Biochemist: This site on FdhD, the formate dehydrogenase accessory sulfurtransferase from Pseudomonas, puts an acidic loop beside a strand carrying an arginine and nonpolar side chains, with helices nearby. How does a nanobody suit such mixed chemistry?

The target: GLFDALAQALPPAEHLQGLRERIEQAQHMARSSGALHAALYFDEQGEVRLCQEDIGRHNALDKLIGALLQAGIDGSQGFTVVTSRCSLELIHKAVRARLGTLVSLSAPTALTVQWANKHRLNLIHVPHRSAPRIYSPV

The starting nanobody: QVQLVESGGGLVQPGGSLRLSCAASRSLSSLSYVGWYRQAPGKERESVASHYSSGRTSYADSVKGRFTISRDNAKNTVYLQMNSLKPEDTAVYYCTTTDTGSYKSSWGQGTQVTVSS

The two are predicted to dock like this:
Amino acid sequence: GLFDALAQALPPAEHLQGLRERIEQAQHMARSSGALHAALYFDEQGEVRLCQEDIGRHNALDKLIGALLQAGIDGSQGFTVVTSRCSLELIHKAVRARLGTLVSLSAPTALTVQWANKHRLNLIHVPHRSAPRIYSPV
Amino acid sequence: QVQLVESGGGLVQPGGSLRLSCAASRSLSSLSYVGWYRQAPGKERESVASHYSSGRTSYADSVKGRFTISRDNAKNTVYLQMNSLKPEDTAVYYCTTTDTGSYKSSWGQGTQVTVSS
């Protein structure tokens, strides 16, 4: 209906090319201090704009959401990457923050896929050695 | 945090040109993103022009072909050349940057551009 969430266009496939390498390049603090979770924002041009790192995956996403507000960036455009497992709590957080597209480096569970579809959050999995897989929308 | 000071705004007639400048308090080479936003009275702040560390630029549809963003790293200054100005370009223009290492954003205080006959 008129109050359904605006369908967010999926990122073009070319914006997902080489994504793991671009994430690694942006995560320079994790390489120097050990394993850290990250949340990154790539804009409508496919360029990395923000990268927030934390030992806690929910804190990394919280930091990113705060950074989006501080930078004046509309998080419903472009896409957000989480390097951790995509938990239901991360889905809830992304939806509350009005993010449009969430990209996970790990396969999501059936429950997270159902919740993403229910709330019209685009959900994409970028596997290590195969093409991106779209889990929402279905 | 990077301090940013905009200048070059003013009153100009439709069809005129202005060049905005944004002086940064530290090297532009340490910034992954520089850009210009604007805010007209009663409207939300909107992105106008962007310059990424990759060298890529992008523009709002309403200004494509009329506005050009550029950097002068030697002077630590970002420019917005605005040609063929229209009354709807009237706004406060803000310079903004994102730091490469920390991904923190900084904003200038803005410069007023008024396009009126």
């Amino acid at each position: 209906g008129l109050f359904d969430a605006l369908a967010q266009a999926l990122p073009p496939a070319e914006h997902l090319q080489g994504l793991r390498e671009r994430i690694e390049q942006a995560q320079h603090m994790a390489r120097s201090s050990g394993a850290l979770h990250a949340a990154l924002y790539f804009d409508e041009q496919g360029e990395v704009r923000l990268c927030q790192e934390d030992i806690g995956r929910h804190n990394a996403l919280d930091k990113l959401i705060g950074a989006l507000l501080q930078a004046g960036i509309d998080g419903s455009q472009g896409f957000t990457v989480v390097t951790s497992r995509c938990s239901l709590e991360l889905i809830h957080k992304a939806v509350r923050a009005r993010l449009g597209t969430l990209v996970s480096l790990s396969a999501p569970t059936a429950l997270t896929v159902q919740w993403a579809n229910k709330h019209r959050l685009n959900l994409i999995h970028v596997p290590h050695r195969s093409a991106p897989r779209i889990y929402s929308p279905v | 945090q990077v301090q940013l000071v905009e200048s070059g705004g003013g009153l100009v007639q439709p069809g005129g040109s202005l060049r905005l400048s944004c002086a940064a308090s530290r090297s532009l080479s340490s910034l992954s993103y520089v850009g210009w936003y604007r805010q007209a009275p009663g409207k939300e702040r909107e992105s106008v022009a962007s310059h990424y560390s990759s060298g890529r630029t992008s523009y709002a549809d309403s200004v494509k072909g009329r506005f050009t963003i550029s950097r002068d790293n030697a002077k630590n200054t970002v420019y917005l050349q605005m040609n063929s100005l229209k009354p709807e370009d009237t706004a406060v223009y803000y310079c903004t940057t994102t730091d490469t290492g920390s991904y923190k954003s900084s904003w200038g205080q803005g410069t007023q551009v008024t396009v009126s006959s």

Structural biologist: It has to pay for the water it strips from polar groups while fitting the nonpolar surface. All structures here are computed, so every binding effect is a prediction rather than a measurement. Numbering is sequential along each chain, with no antibody scheme.

Biochemist: The first candidate carries Y52F, in CDR2. How does that alter predicted binding?

Structural biologist: It boosts predicted binding. The tyrosine hydrogen-bonds to target D43 and rests against E47 and R49; phenylalanine lets go of D43 but keeps the other two. Binder T98 gains a hydrogen bond to R49, while binder R56 loses its bonds to target Q45. The ring may matter more than the hydroxyl, whose removal perhaps lets the interface settle differently. This becomes the running best.

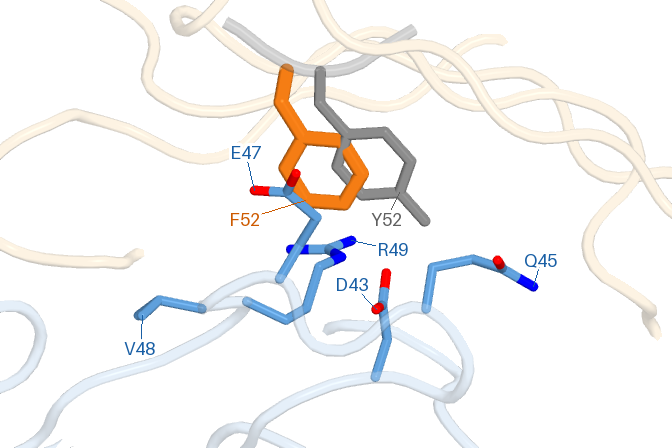
Y52F near target D43, E47 and R49, with the old side chain gray, the new one orange and target residues blue. Throughout, dashed lines are the polar contacts of just the one model drawn; only those that persist from model to model count as bonds in the text.

Biochemist: Hypothetically, would Y33T in CDR1 with S102T in CDR3 make binding worse or better?

Structural biologist: Far worse, by prediction. Y33 lies against target R49, and S102 only grazes target Q52. The variant has no reliable placement on the target. I suspect the lost ring, but this pair cannot separate the changes.

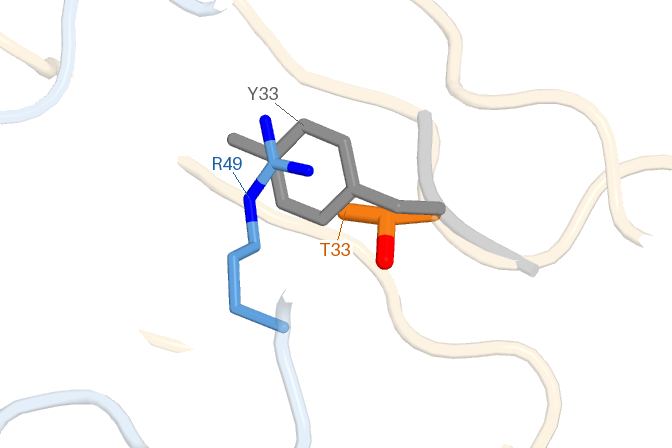
Y33T and target R49, with the variant laid onto the earlier pose.

Biochemist: Is the variant with L31F in CDR1 and G101S in CDR3 predicted to bind more tightly than the running best?

Structural biologist: Yes, it is predicted to bind more tightly. Position 31 has no consistent target contact before or after, and 101 just brushes target H28 either way. The gains appear next door, where the backbones of binder T100 and S102 now hydrogen-bond to target H28 and Q52. Replacing a flexible glycine might steady CDR3, though neither change can take sole credit. Both join Y52F in the running best.

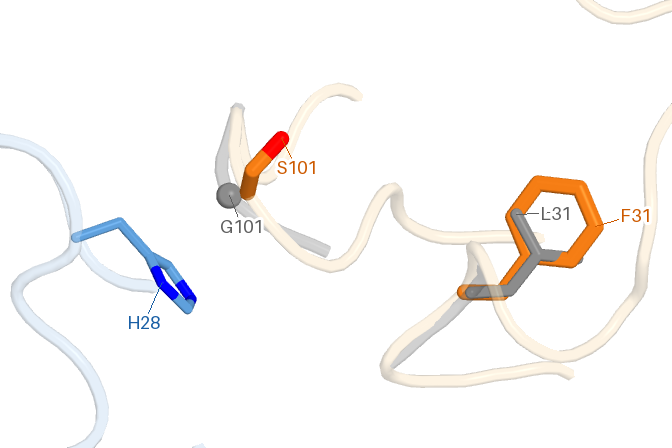
G101S and L31F, with target H28.

Biochemist: What does T98A, in CDR3, do to modelled binding?

Structural biologist: It erodes it severely. The threonine hydrogen-bonds to target R49, whereas alanine has no hydroxyl to offer, and no convincing complex emerges. A partly covered arginine needs polar partners in place of water, and T98 probably supplies one.

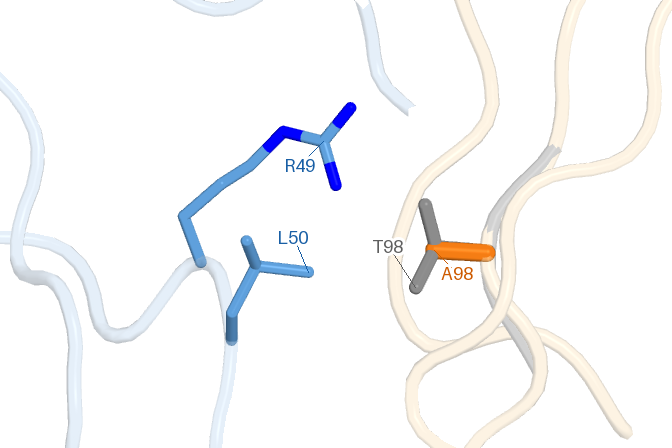
T98A beside target R49 and L50, overlaid on the earlier pose.

Biochemist: Would Y33T alone be better or worse?

Structural biologist: Much worse, in the prediction. The position of the nanobody again becomes uncertain, so this change is damaging without S102T. A tyrosine ring offers a broad face to an arginine's flat, charged end and its carbon stem. Threonine is probably too short to cover target R49 that way.

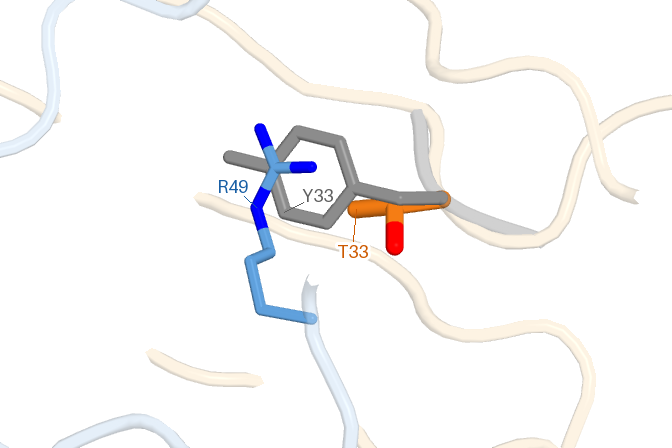
Y33T with target R49, superimposed on the earlier pose.

Biochemist: Does S101R, in CDR3, give tighter computed binding than the running best?

Structural biologist: No, computed binding is essentially unchanged. Like serine, arginine makes only glancing contact with target H28. Accepting so much extra bulk and charge suggests that this side chain points toward solvent. The running best keeps serine.

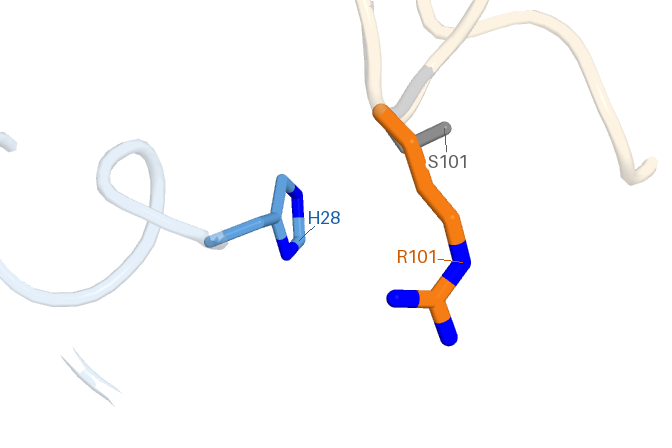
S101R near target H28.

Biochemist: How do Y103R and S105L, both in CDR3, affect expected binding?

Structural biologist: They sharply reduce expected binding. Y103 spreads over target R49, L50 and C51, and S105 sits against target Q70 and A71. The variant finds no dependable binding position. Arginine could be repelled by R49, leucine could crowd the helix, or both.

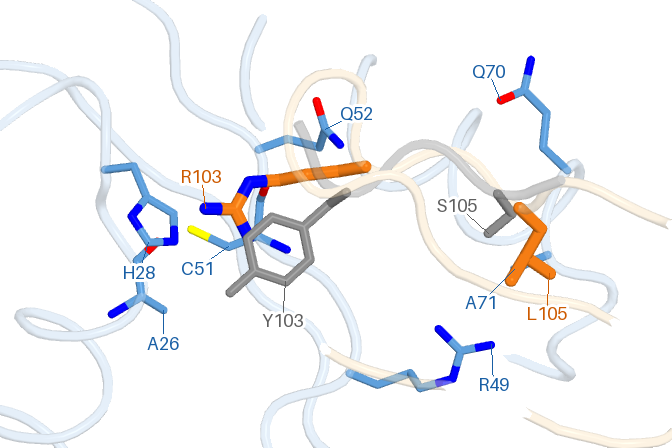
Y103R and S105L laid onto the earlier pose, with target R49, C51, Q70 and A71.

Biochemist: Would S58K, in CDR2, make the nanobody worse or better?

Structural biologist: Far worse, as modelled. Serine hardly reaches target Q45, while lysine forms a salt bridge with target E44. Binder S54 also gains a hydrogen bond to target E47, and binder R56 a salt bridge to D43, but the S102 backbone loses its bond to Q52. These contacts do not readily explain so large a drop. Exposed salt bridges often contribute little, because water already satisfies both charges.

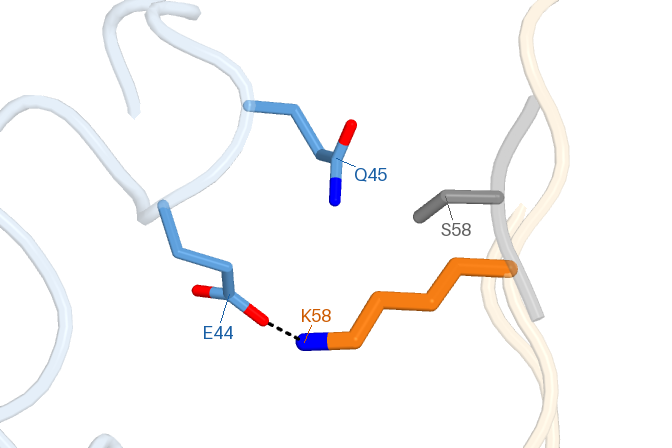
S58K with target E44 and Q45.

Biochemist: Is the Y33K and T98H variant predicted to bind more tightly than the running best?

Structural biologist: No; predicted binding is much weaker. Two partners of target R49, the Y33 ring and the T98 hydroxyl, go at once, and no trustworthy arrangement remains. Lysine brings a like charge and histidine a different shape, but their shares of the damage are unknown.

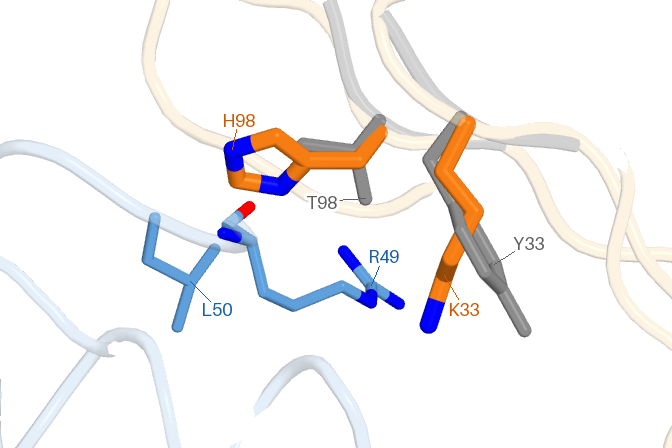
T98H and Y33K near target R49 and L50, placed on the earlier pose.

Biochemist: Briefly, how does Y33R change predicted binding?

Structural biologist: It weakens predicted binding greatly, leaving no well-defined complex. Arginines can stack on one another, yet this one does not appear to replace tyrosine against target R49. Losing the ring may be enough, with charge repulsion possibly adding to the cost.

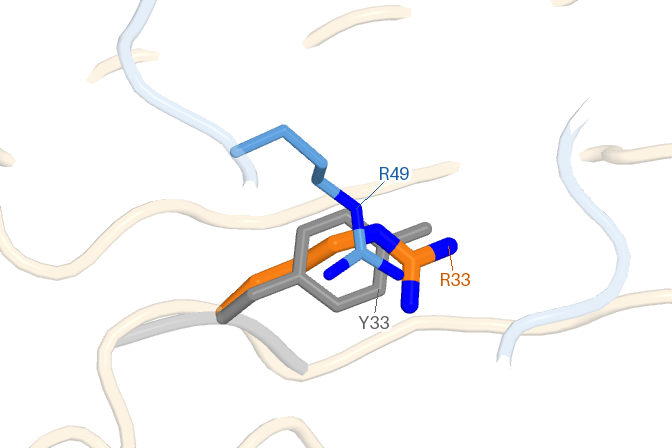
Y33R and target R49, overlaid on the earlier pose.

Biochemist: Would R56N in CDR2 with S101T in CDR3 be an improvement or a setback?

Structural biologist: A large predicted setback. In the running best, R56 lies along target E47, forms a salt bridge with it, and once more hydrogen-bonds to the Q45 backbone. S101 merely skims H28. The variant cannot be placed with confidence. Since 101 tolerates arginine, I suspect the short, neutral asparagine, though threonine's branching could also disturb CDR3.

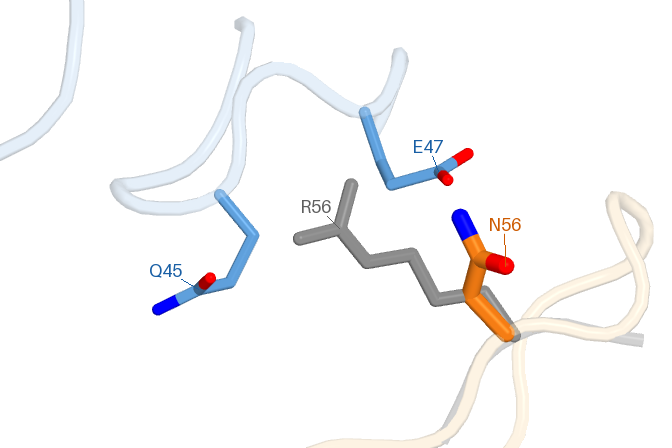
R56N with target Q45 and E47, superimposed on the earlier pose.

Biochemist: With S105W, is modelled binding tighter than in the running best?

Structural biologist: No; modelled binding is far weaker. Serine fits against Q70 and A71 at the end of a target helix, and with tryptophan no credible fit appears. There is probably too little room for so large a ring, which would also be consistent with the pair containing S105L.

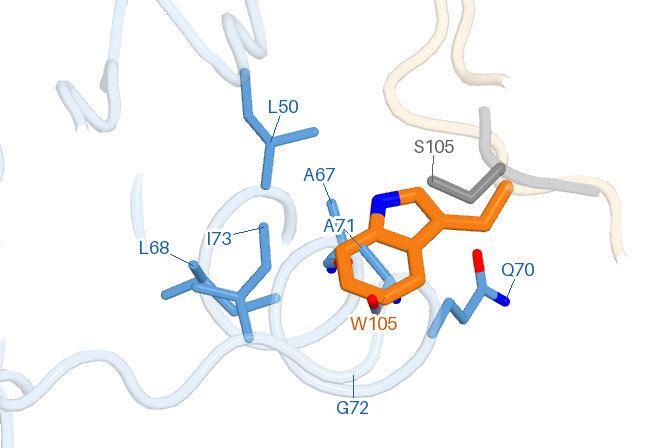
S105W laid onto the earlier pose, with target L50, Q70, A71 and I73.

Biochemist: What is the expected effect of Y33E on binding?

Structural biologist: A steep loss of expected binding. Glutamate could in principle pair with target R49, but the tyrosine contact gives way to an unresolved placement. Opposite charge evidently does not replace the ring's broad surface, and the nearby acidic loop may be unwelcoming too.

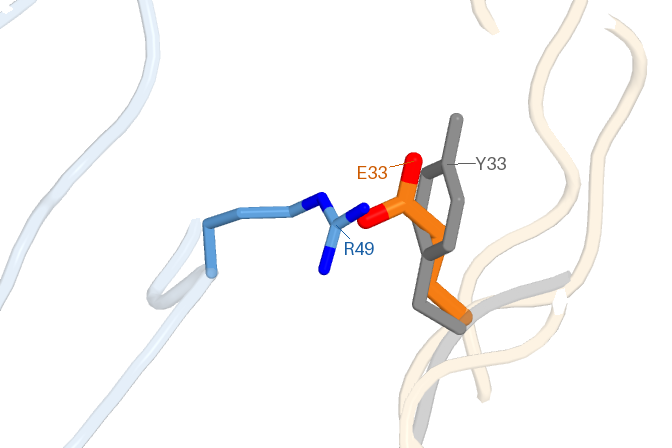
Y33E beside target R49, placed on the earlier pose.

Biochemist: Would Y33H make binding worse or better?

Structural biologist: Far worse, the prediction says. Histidine still rests on target R49, as tyrosine does, but binder T98 loses its hydrogen bond to R49 and the S102 backbone loses its bond to Q52. A smaller, more polar ring may keep the contact without holding the surrounding interface in register.

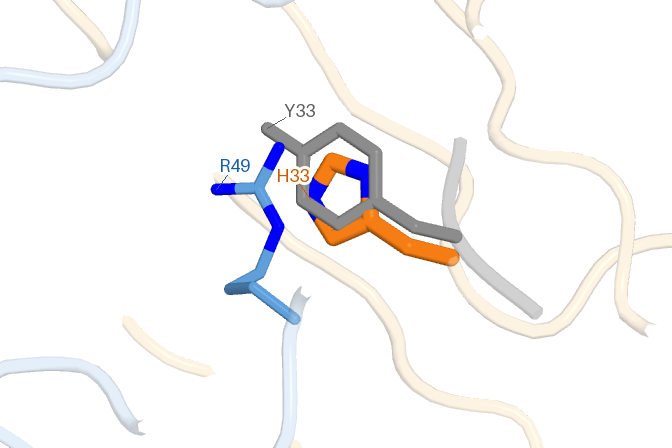
Y33H with target R49.

Biochemist: Do Y33I and Y103F together give tighter predicted binding than the running best?

Structural biologist: No; predicted binding is much weaker, with no secure docking position. Both tyrosines contact target R49, and Y103 also covers L50 and C51. Isoleucine is nonpolar but lacks a flat face. Given the other results at 33, it could account for the loss, so whether Y103 needs its hydroxyl remains open.

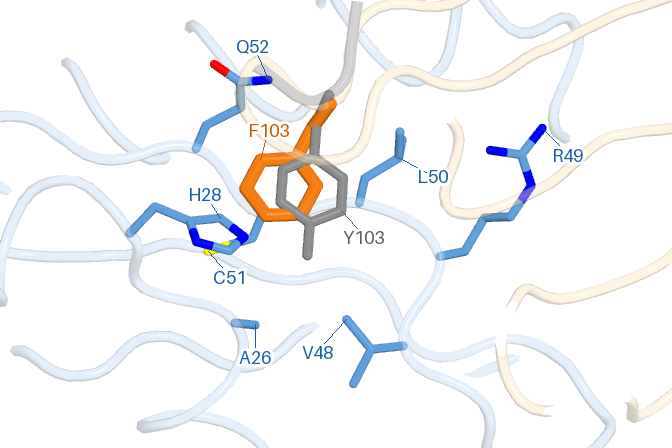
Y103F overlaid on the earlier pose, with target R49, L50, C51 and Q52.

Biochemist: How does R56H alter computed binding?

Structural biologist: It erodes computed binding badly. Arginine reaches both the target's E47 carboxylate and its Q45 backbone, whereas the histidine variant has no clear binding mode. Histidine is shorter and mostly neutral, as is the asparagine seen earlier, so reach and positive charge probably both count here.

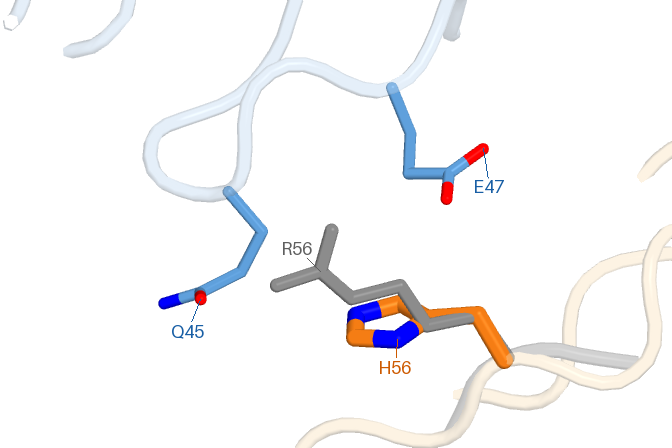
R56H near target Q45 and E47, superimposed on the earlier pose.

Biochemist: Would T100V with Y103K, both in CDR3, be better or worse?

Structural biologist: Much worse, by prediction, and the complex is again poorly defined. T100 bonds to target H28 through its backbone, which valine could in principle still do. Lysine replaces the ring over target R49, L50 and C51 with a flexible positive charge. That seems the likelier cause, although the pair does not isolate it.

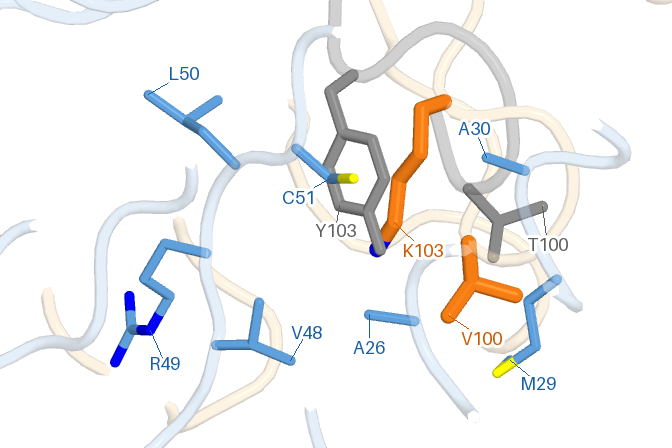
Y103K and T100V, with target A26, R49, L50 and C51.

Biochemist: Which design comes out best overall?

Structural biologist: The one carrying L31F, Y52F and G101S. Its predicted binding is far better than the start's, and its interface is modelled with confidence.

Its sequence: QVQLVESGGGLVQPGGSLRLSCAASRSLSSFSYVGWYRQAPGKERESVASHFSSGRTSYADSVKGRFTISRDNAKNTVYLQMNSLKPEDTAVYYCTTTDTSSYKSSWGQGTQVTVSS

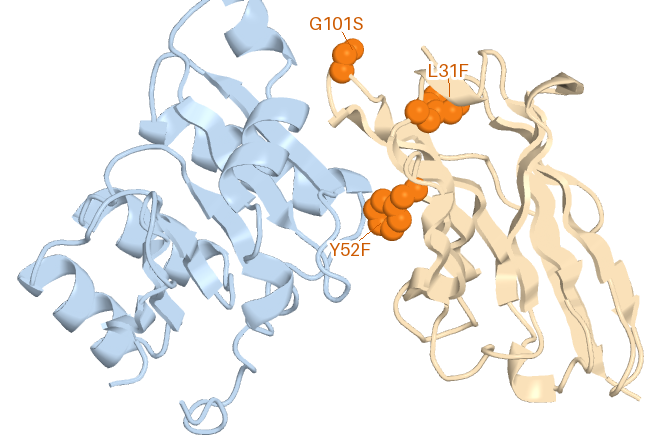
The whole final complex, with the target pale blue, the binder pale orange and side chains that differ from the start as orange spheres.

Biochemist: So what does this target want from a binder?

Structural biologist: The predictions favor surrounding target R49 with aromatic rings and a polar partner: tyrosine at binder position 33, phenylalanine at 52 and threonine at 98. Y103 extends that cover to L50 and C51, though it is only ever changed in pairs. At the acidic loop they favor a long, positive R56 reaching E47 and the Q45 backbone.

Along CDR3, they favor backbone hydrogen bonds from T100 and S102 to target H28 and Q52, with serine or arginine acceptable at 101. Position 105 seems to need a small side chain against the target helix, where framework Y37 and W107 hydrogen-bond to the backbones of A71 and Q70.

They argue against shrinking or charging the side chain at 33, removing the hydroxyl at 98, shortening 56 or adding bulk at 105. They also caution against adding a charge just because an opposite one is near, since both glutamate at 33 and lysine at 58 greatly weaken predicted binding.